The target was a winged helix-turn-helix transcriptional regulator from Microbacteriaceae. The site addressed by the binder lay along the strands and connecting turn of the target's wing, together with nearby helices and a loop.

Target sequence: MTAWPGREGGTRLTAAEAAQLAYEFQVLADPTRLRILSFAAERMPEPTTVTALVAELRLSQSTVSHHVKVLLDAGYLTVQRAGTWSLYRPVAEALTAVAQRIAPQWPAASVEPKAATTA

The starting design, a minibinder of 90 residues: SPDLSEEEFRVWLEAFRVNARKAGASAADLRELARDVEAAPDSPEAIDAVIVRFFRAFGVEPDGEPDPGEPYGRYPTREDARRIIALALQ

In silico complex, binder last:
Amino acid sequence: MTAWPGREGGTRLTAAEAAQLAYEFQVLADPTRLRILSFAAERMPEPTTVTALVAELRLSQSTVSHHVKVLLDAGYLTVQRAGTWSLYRPVAEALTAVAQRIAPQWPAASVEPKAATTA
Amino acid sequence: SPDLSEEEFRVWLEAFRVNARKAGASAADLRELARDVEAAPDSPEAIDAVIVRFFRAFGVEPDGEPDPGEPYGRYPTREDARRIIALALQ
């Protein structure tokens, strides 16, 4: 879902597109979730577990599990499950996609000046 | 068949190794776990419970129950667990 003026094929956002994009940024607008993502990225290619995050962040398991679920539901983490154990990995493409949703692709301002028309 | 698929087995082995490293489990600890797996009732739930109890003794907790309607990962059979522990001892 890419809809941003100045990007290939993009136009101004609809209300629904704006709401979805706002949600994607809101998920990242939390220091704990950013720390989870940076920790997980640092460990790649090894996966991250809730237990490792509890030790790193010094938060309760329930608090960490909540944040991990928010990131998982938003697509910033993937999970592989083994019984009650879960192995998490960050999704770099998801972060890139969000960042590029609003990145300008307009050329540097280069407009033929009207000053070629002398008074 | 209750056995893990090849992909499920690889994920289980990876999870087991990560948790064993986190626990600081020695080879002797893993051999004791292997004996407990052989003594457990022959059901995947009982095998899983033995493994969870082992890690809890080292302060390594499972991630908890999934939300209602979300899938669990599959539990290992005794044979799966035996193989996982043997590979972790290598």
């Amino acid at each position: 879902m890419t809809a941003w003026p100045g990007r290939e094929g993009g136009t101004r956002l609809t209300a629904a597109e704006a709401a979805q994009l706002a949600y994607e940024f809101q998920v990242l607008a939390d220091p704990t979730r950013l720390r989870i993502l940076s920790f997980a990225a640092e460990r790649m290619p090894e996966p991250t577990t809730v237990t490792a995050l509890v030790a790193e962040l010094r938060l309760s398991q329930s608090t960490v599990s909540h944040h991990v679920k928010v990131l998982l539901d938003a697509g910033y983490l993937t999970v592989q499950r083994a019984g009650t154990w879960s192995l998490y990995r960050p999704v770099a493409e998801a972060l890139t996609a969000v960042a590029q949703r609003i990145a300008p692709q307009w050329p540097a301002a280069s407009v033929e000046p009207k000053a070629a028309t002398t008074a | 068949s209750p056995d893990l698929s090849e992909e499920e087995f690889r994920v289980w082995l990876e999870a087991f190794r990560v948790n064993a490293r986190k626990a600081g489990a020695s080879a002797a600890d893993l051999r004791e776990l292997a004996r407990d797996v052989e003594a457990a009732p022959d059901s995947p739930e009982a095998i899983d419970a033995v493994i969870v109890r082992f890690f809890r003794a080292f302060g390594v907790e499972p991630d908890g129950e999934p939300d209602p309607g979300e899938p669990y990962g599959r539990y290992p059979t005794r044979e799966d667990a035996r193989r996982i522990i043997a590979l972790a001892l290598q």

It met the site with its first helix, part of its third helix and a long loop. All structures and binding changes described here were predicted by computation, and none was observed in an experiment. Each variant was made from, and compared with, the best design up to that point, called the parent. Substitutions were always in the binder.

## Variant 1: positions 7 and 14

The first helix received isoleucine in place of Glu7 and histidine in place of Glu14. Glu7 had hydrogen-bonded to target Gln80, while Glu14 had rested against target Pro47 and Leu87 and formed a salt bridge with Arg89.

The model suggested that the pair greatly hindered recognition of the target. No reliable bound arrangement emerged, so new contacts could not be read. Losing the polar contacts was a plausible cause, but neither substitution could be blamed separately.

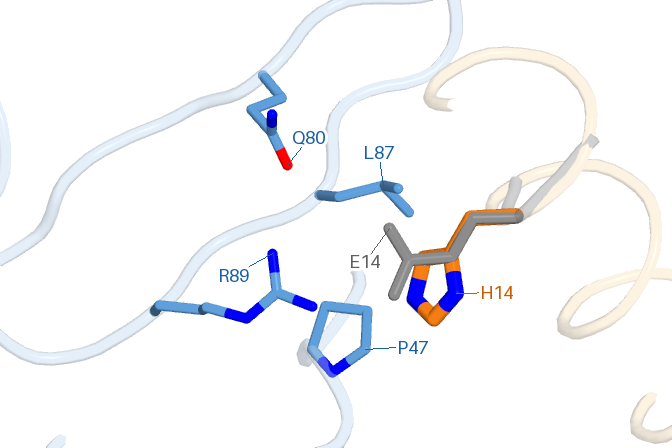
Histidine in place of Glu14, laid onto the parent's pose, with the old side chain gray, the new one orange and target Pro47, Gln80, Leu87 and Arg89 blue. Dashes in these pictures mark polar contacts in a single prediction; only those that persist from model to model count as bonds in the text.

## Variant 2: position 18

Histidine was put in place of Val18, a first-helix residue that had sat against target Pro47. This variant showed poorer predicted binding.

The histidine only grazed target Arg43 and Thr49, although binder Asp63 gained a backbone hydrogen bond to target Gln61. A compact, nonpolar valine probably fitted the proline ring better than a larger, more polar imidazole did.

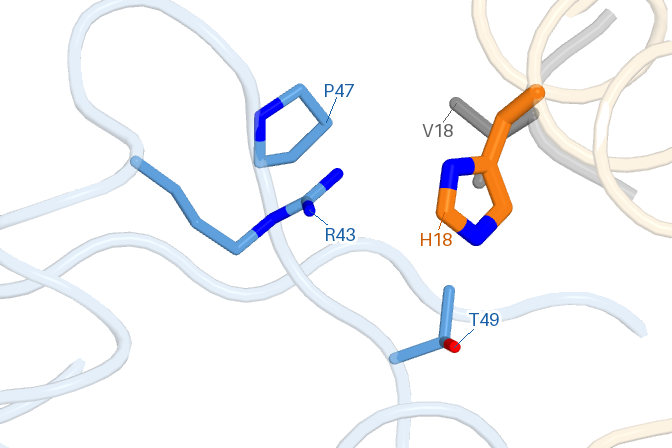
Histidine in place of Val18, with target Arg43, Pro47 and Thr49.

## Variant 3: position 55

The third helix took glycine in place of Phe55, whose ring had leaned on target Trp85. The prediction was a far worse binder.

The model could not place it on the target with confidence. Glycine has no side chain and tends to destabilize helices, so the substitution may have both uncovered the tryptophan and loosened the binder's fold.

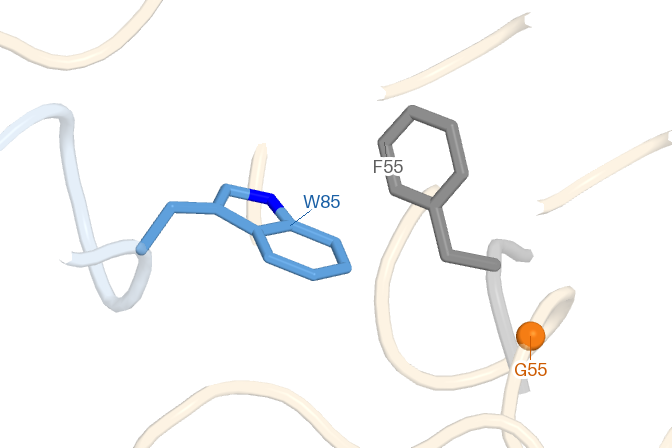
Glycine in place of Phe55, with target Trp85.

## Variant 4: positions 61 and 62

The long loop received tyrosine in place of Glu61 and glutamate in place of Pro62. The old residues had made backbone hydrogen bonds to target Thr51 and Gln61, respectively, and the proline had also touched target Trp85.

This interface was predicted to bind far worse, and its geometry was uncertain. Backbone bonds depend on the shape of a loop, so removing a rigid proline could have disturbed them, though the tyrosine may also have contributed.

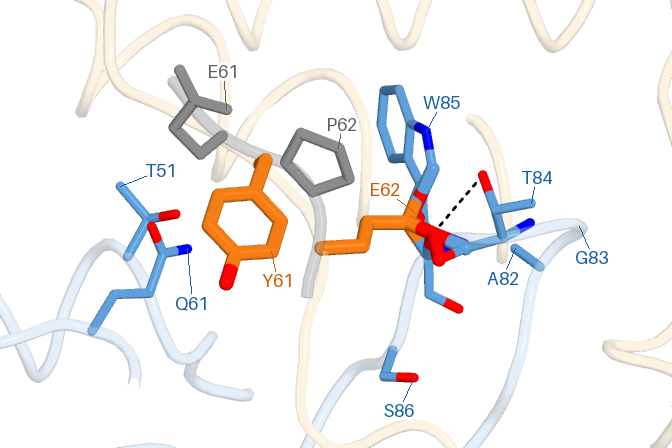
Tyrosine in place of Glu61 and glutamate in place of Pro62, with target residues including Thr51, Gln61 and Trp85.

## Variant 5: position 14

Phenylalanine was put in place of Glu14, the residue spanning target Pro47, Leu87 and Arg89. Modelling suggested that this severely hindered recognition.

There was no trustworthy complex to inspect. An aromatic ring can offer nonpolar contact but cannot form a salt bridge, so the lost charge, the added bulk or both probably mattered.

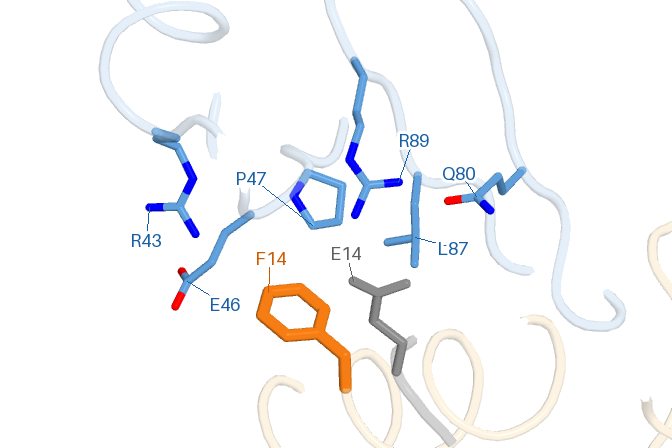
Phenylalanine in place of Glu14, with target residues including Pro47, Leu87 and Arg89.

## Variant 6: positions 55 and 74

This variant had serine in place of Phe55 and phenylalanine in place of Arg74. Phe55 had contacted target Trp85, and Arg74, in the loop, had shared a backbone-to-backbone hydrogen bond with target Gly83.

It showed much poorer computed binding, with no dependable placement. The result echoed that of glycine at position 55, suggesting a need for a large nonpolar side chain there, although the second substitution clouded the comparison.

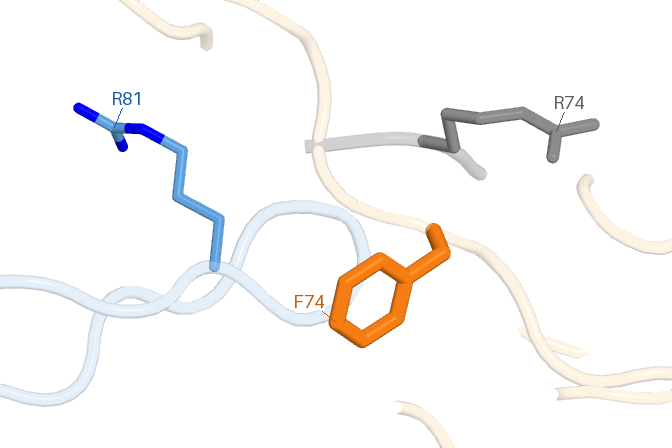
Phenylalanine in place of Arg74, with target Arg81.

## Variant 7: positions 11 and 14

The first helix took aspartate in place of Val11, which had touched target Gln80, and leucine in place of Glu14, the partner of target Arg89. The computed result was a worse binder.

Asp11 lay against target Gln80 and Leu87 and took over the salt bridge to Arg89, while Leu14 kept only the contact with target Pro47. Binder Glu61 lost its backbone bond to target Thr51. Relocating the negative charge may have partly compensated, which would explain a smaller loss than with phenylalanine at position 14.

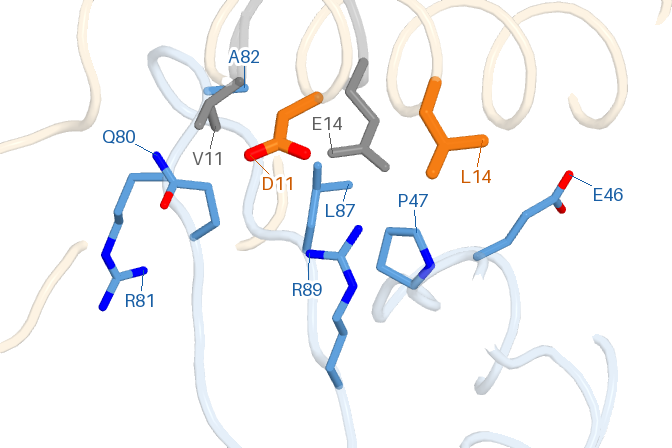
Aspartate in place of Val11 and leucine in place of Glu14, with target residues including Pro47, Gln80, Leu87 and Arg89.

## Variant 8: position 62

Isoleucine was put in place of Pro62, the loop residue that had touched target Trp85 and bonded through its backbone to target Gln61. The interface was predicted to bind much more weakly.

No convincing bound structure was found. Because isoleucine is also nonpolar, hydrophobicity alone seemed insufficient here. Proline's compact ring and its restraint on the backbone were the likelier assets.

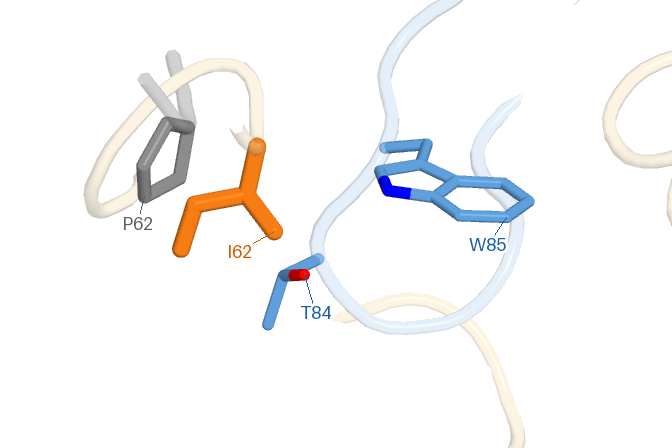
Isoleucine in place of Pro62, with target Thr84 and Trp85.

## Variant 9: positions 14 and 67

Tryptophan in place of Glu14 was combined with threonine in place of Asp67, in the loop. The two acids had formed salt bridges with target Arg89 and Lys69, respectively.

The model indicated that recognition was strongly hindered, and it left the binder's position unresolved. Removing two charge pairs while adding a bulky ring could have accounted for this, but their shares were unknown.

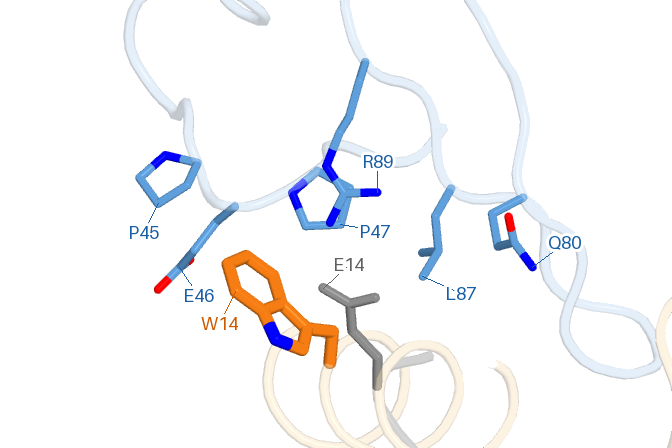
Tryptophan in place of Glu14, with target residues including Pro47, Leu87 and Arg89.

## Variant 10: positions 60 and 74

The loop received serine in place of Val60, which had rested on target Trp85, and valine in place of Arg74, a backbone partner of target Gly83. The variant showed far poorer predicted binding.

Its contacts could not be assigned reliably. Serine may have offered the tryptophan too little nonpolar surface, or the branched valine may have shifted the backbone at position 74.

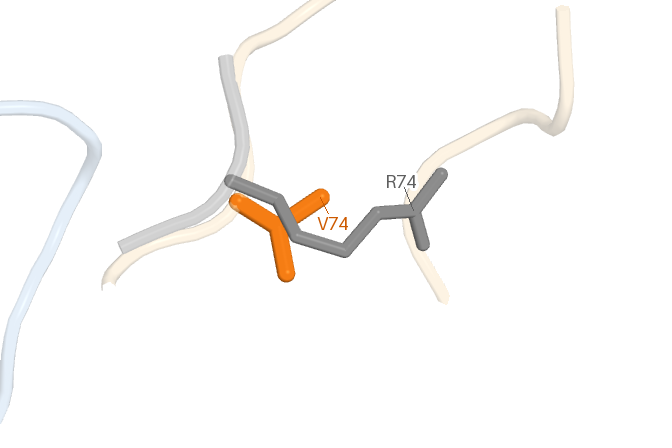
Valine in place of Arg74, with no target residue near enough to be drawn.

## Variant 11: positions 14 and 60

This variant carried aspartate in place of Glu14 and asparagine in place of Val60. Glu14 had paired with target Arg89, and Val60 had contacted target Trp85.

The prediction was a worse binder, without a well-defined complex. Aspartate kept the charge on a shorter side chain, while asparagine put a polar group at a nonpolar contact. Either could have been responsible.

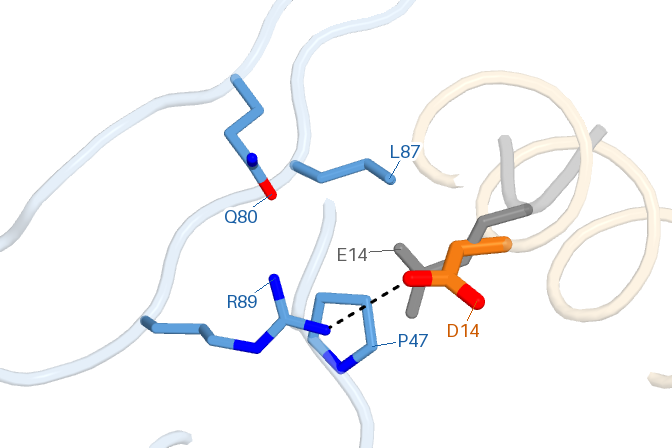
Aspartate in place of Glu14, with target Pro47, Gln80, Leu87 and Arg89.

## Variant 12: positions 73 and 74

The loop took glutamate in place of Gly73 and leucine in place of Arg74. Both old residues had hydrogen-bonded, main chain to main chain, with target Gly83.

The modelled interface bound far worse and had no credible geometry. Glycine permits backbone angles that other residues resist, so its loss might have spoiled this pairing, although the leucine could not be excluded as the cause.

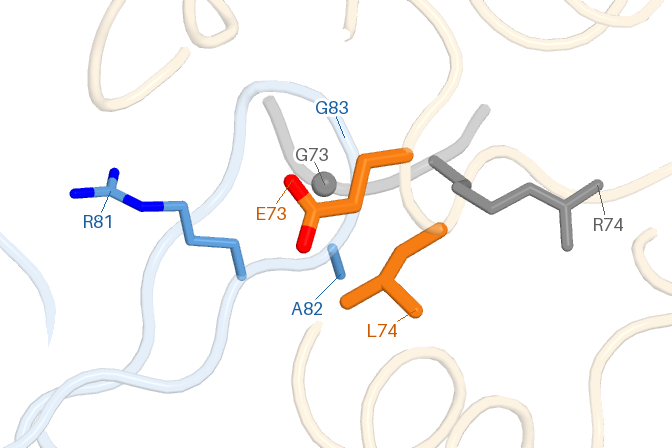
Glutamate in place of Gly73 and leucine in place of Arg74, with target Arg81, Ala82 and Gly83.

## Variant 13: position 11

Glutamine was put in place of Val11, which had lain against target Gln80. The model suggested that this greatly impaired recognition.

With no reliable complex, contacts could not explain the size of the loss. One possibility was that a long, flexible side chain fitted poorly where a short one had sat.

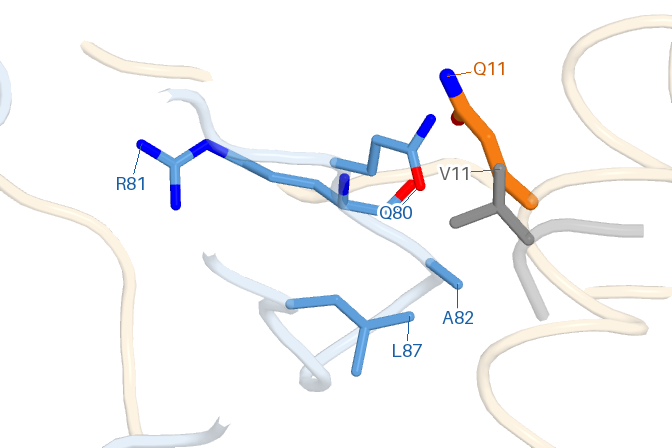
Glutamine in place of Val11, with target Gln80, Arg81, Ala82 and Leu87.

## Variant 14: position 14

Aspartate in place of Glu14 was now tried alone, shortening the side chain that had reached across target Pro47 and Leu87 to Arg89. The variant showed poorer predicted binding.

Its placement was uncertain, but the loss was smaller than with phenylalanine, suggesting that the charge helped and that glutamate's length mattered too. Variant 11 had fared similarly, so its asparagine was not needed to explain that result.

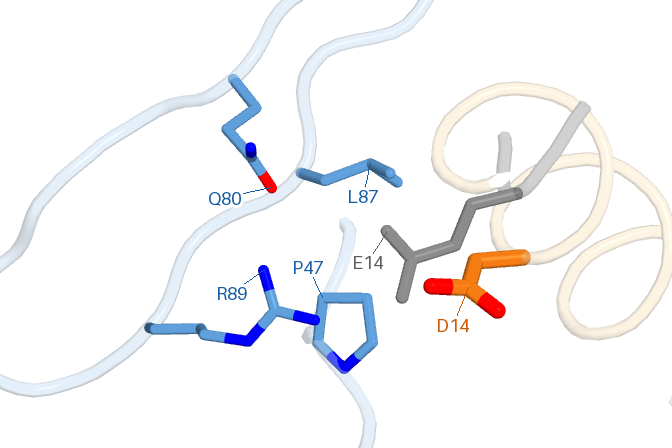
Aspartate in place of Glu14, beside target Pro47, Gln80, Leu87 and Arg89.

## Variant 15: positions 67 and 70

The loop received serine in place of Asp67 and glutamine in place of Glu70. Asp67 had formed a salt bridge with target Lys69, whereas Glu70 had sat near the like charge of target Asp73.

The prediction was essentially no change in binding, and the starting design remained the parent. Ser67 still touched target Lys69, Gln70 hydrogen-bonded to target Arg81, and binder Asp63 gained a backbone bond to target Gln61. These bonds and the relief of repulsion may have offset the lost salt bridge.

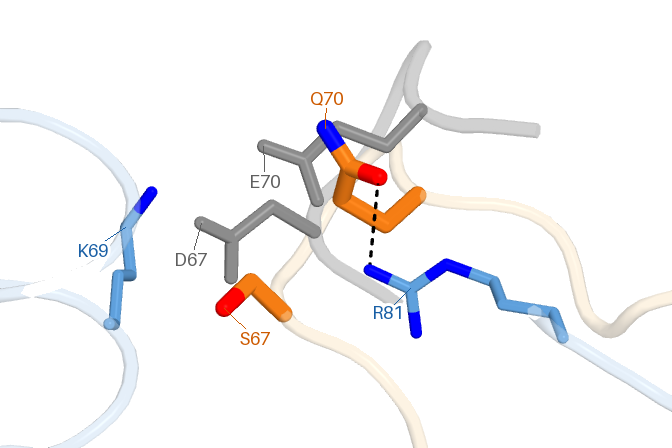
Serine in place of Asp67 and glutamine in place of Glu70, with target Lys69 and Arg81.

## Variant 16: positions 65 and 72

The loop took alanine in place of Glu65, which had made no lasting target contact, and phenylalanine in place of Tyr72, which had rested on target Thr84. This interface was predicted to bind better, and the variant became the parent.

Phe72 touched both Gly83 and Thr84 of the target, while Ala65 had no steady partner. Removing the hydroxyl may have let the ring settle closer to the wing's turn, but an indirect effect of alanine on the loop was also possible.

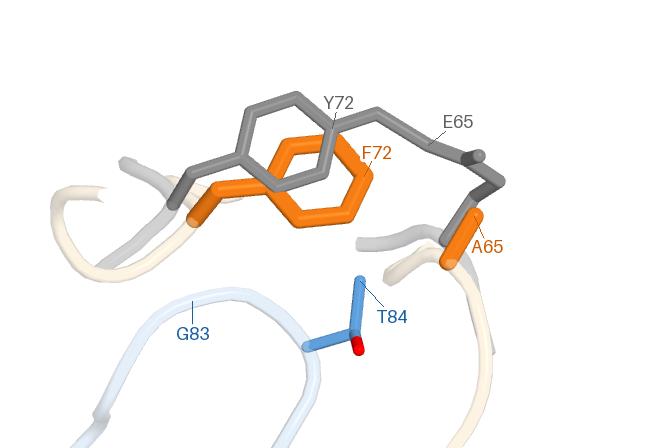
Alanine in place of Glu65 and phenylalanine in place of Tyr72, with target Gly83 and Thr84.

## Variant 17: position 22

Glutamate was put in place of Lys22, a first-helix residue that touched target Thr51 in the new parent. The model suggested that this enhanced recognition, and it was carried forward with Ala65 and Phe72.

Glu22 formed a salt bridge with target Arg43 and lay against target Ala52. An acid probably suited the neighborhood of that arginine better than a positively charged lysine had.

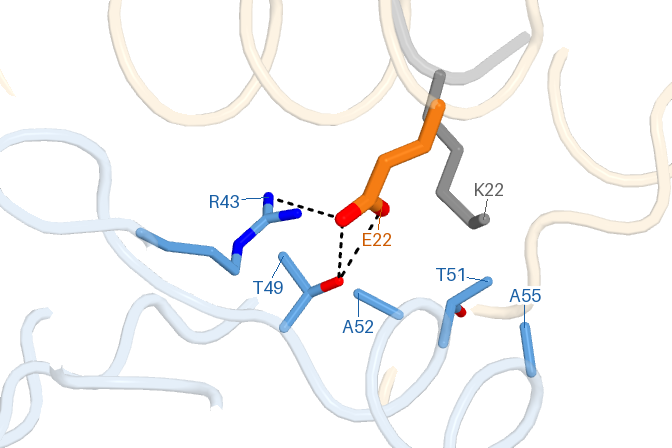
Glutamate in place of Lys22, with target residues including Arg43, Thr49, Thr51 and Ala52.

## Variant 18: position 19

One helical turn away, histidine was put in place of Asn19, which had touched target Trp85. The variant showed better predicted binding, and the substitution was kept.

His19 retained that contact and also reached target Thr49, while binder Glu22 lost its contact with target Ala52. The flat imidazole ring probably covered this surface more fully than the smaller amide.

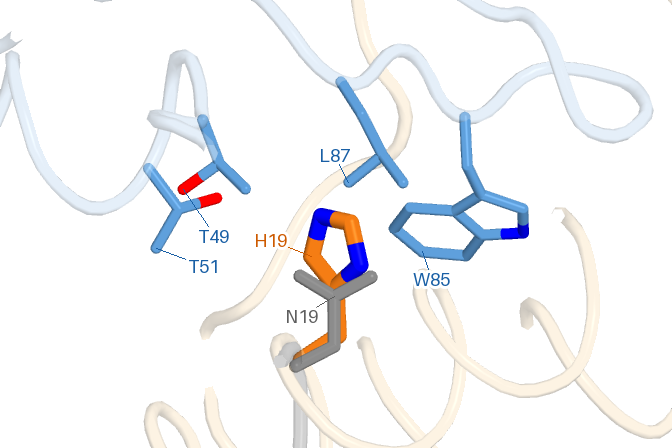
Histidine in place of Asn19, with target Thr49, Thr51, Trp85 and Leu87.

## The resulting design

Variant 18 was the best overall, carrying His19, Glu22, Ala65 and Phe72, and it was predicted to bind far better than the starting design.

Its sequence: SPDLSEEEFRVWLEAFRVHAREAGASAADLRELARDVEAAPDSPEAIDAVIVRFFRAFGVEPDGAPDPGEPFGRYPTREDARRIIALALQ

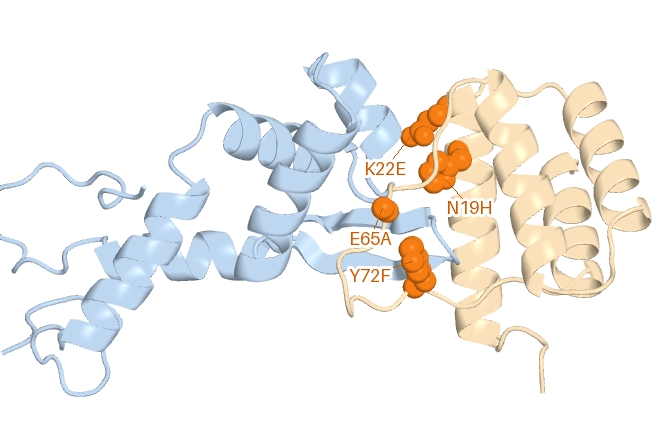
The whole final complex, with the target pale blue, the binder pale orange and the side chains that differ from the start shown as orange spheres.

## What the predictions favored

The confidently modelled final interface centered on target Trp85, surrounded by binder Trp12, His19, Val52, Phe55, Val60, Pro62 and Asp63. Single substitutions here favored histidine over asparagine at 19, phenylalanine over glycine at 55 and proline over isoleucine at 62. Binder Asp63 also hydrogen-bonded to target Thr84 and Ser86, but was never varied.

Along the first helix, the predictions favored compact valines at 11 and 18, facing target Gln80 and Pro47, and a glutamate at 14 long enough to pack against the target and pair with its Arg89. They also preferred glutamate to lysine at 22. In the final structure that glutamate hydrogen-bonded to target Thr49 and touched Thr51, so its earlier salt bridge was probably not its only value.

In the loop, the favored design laid Phe72 against the wing's turn, kept the backbones of Gly73 and Arg74 bonded to target Gly83, and paired Asp67 and Glu70 with target Lys69 and Arg81. These positions were changed only in pairs, and the two acids appeared replaceable together by neutral polar residues. Overall, the predictions argued against stripping nonpolar cover from target Trp85, putting longer polar side chains at binder positions 11 and 18, shortening or neutralizing binder Glu14, and disturbing the loop residues whose backbones met the target.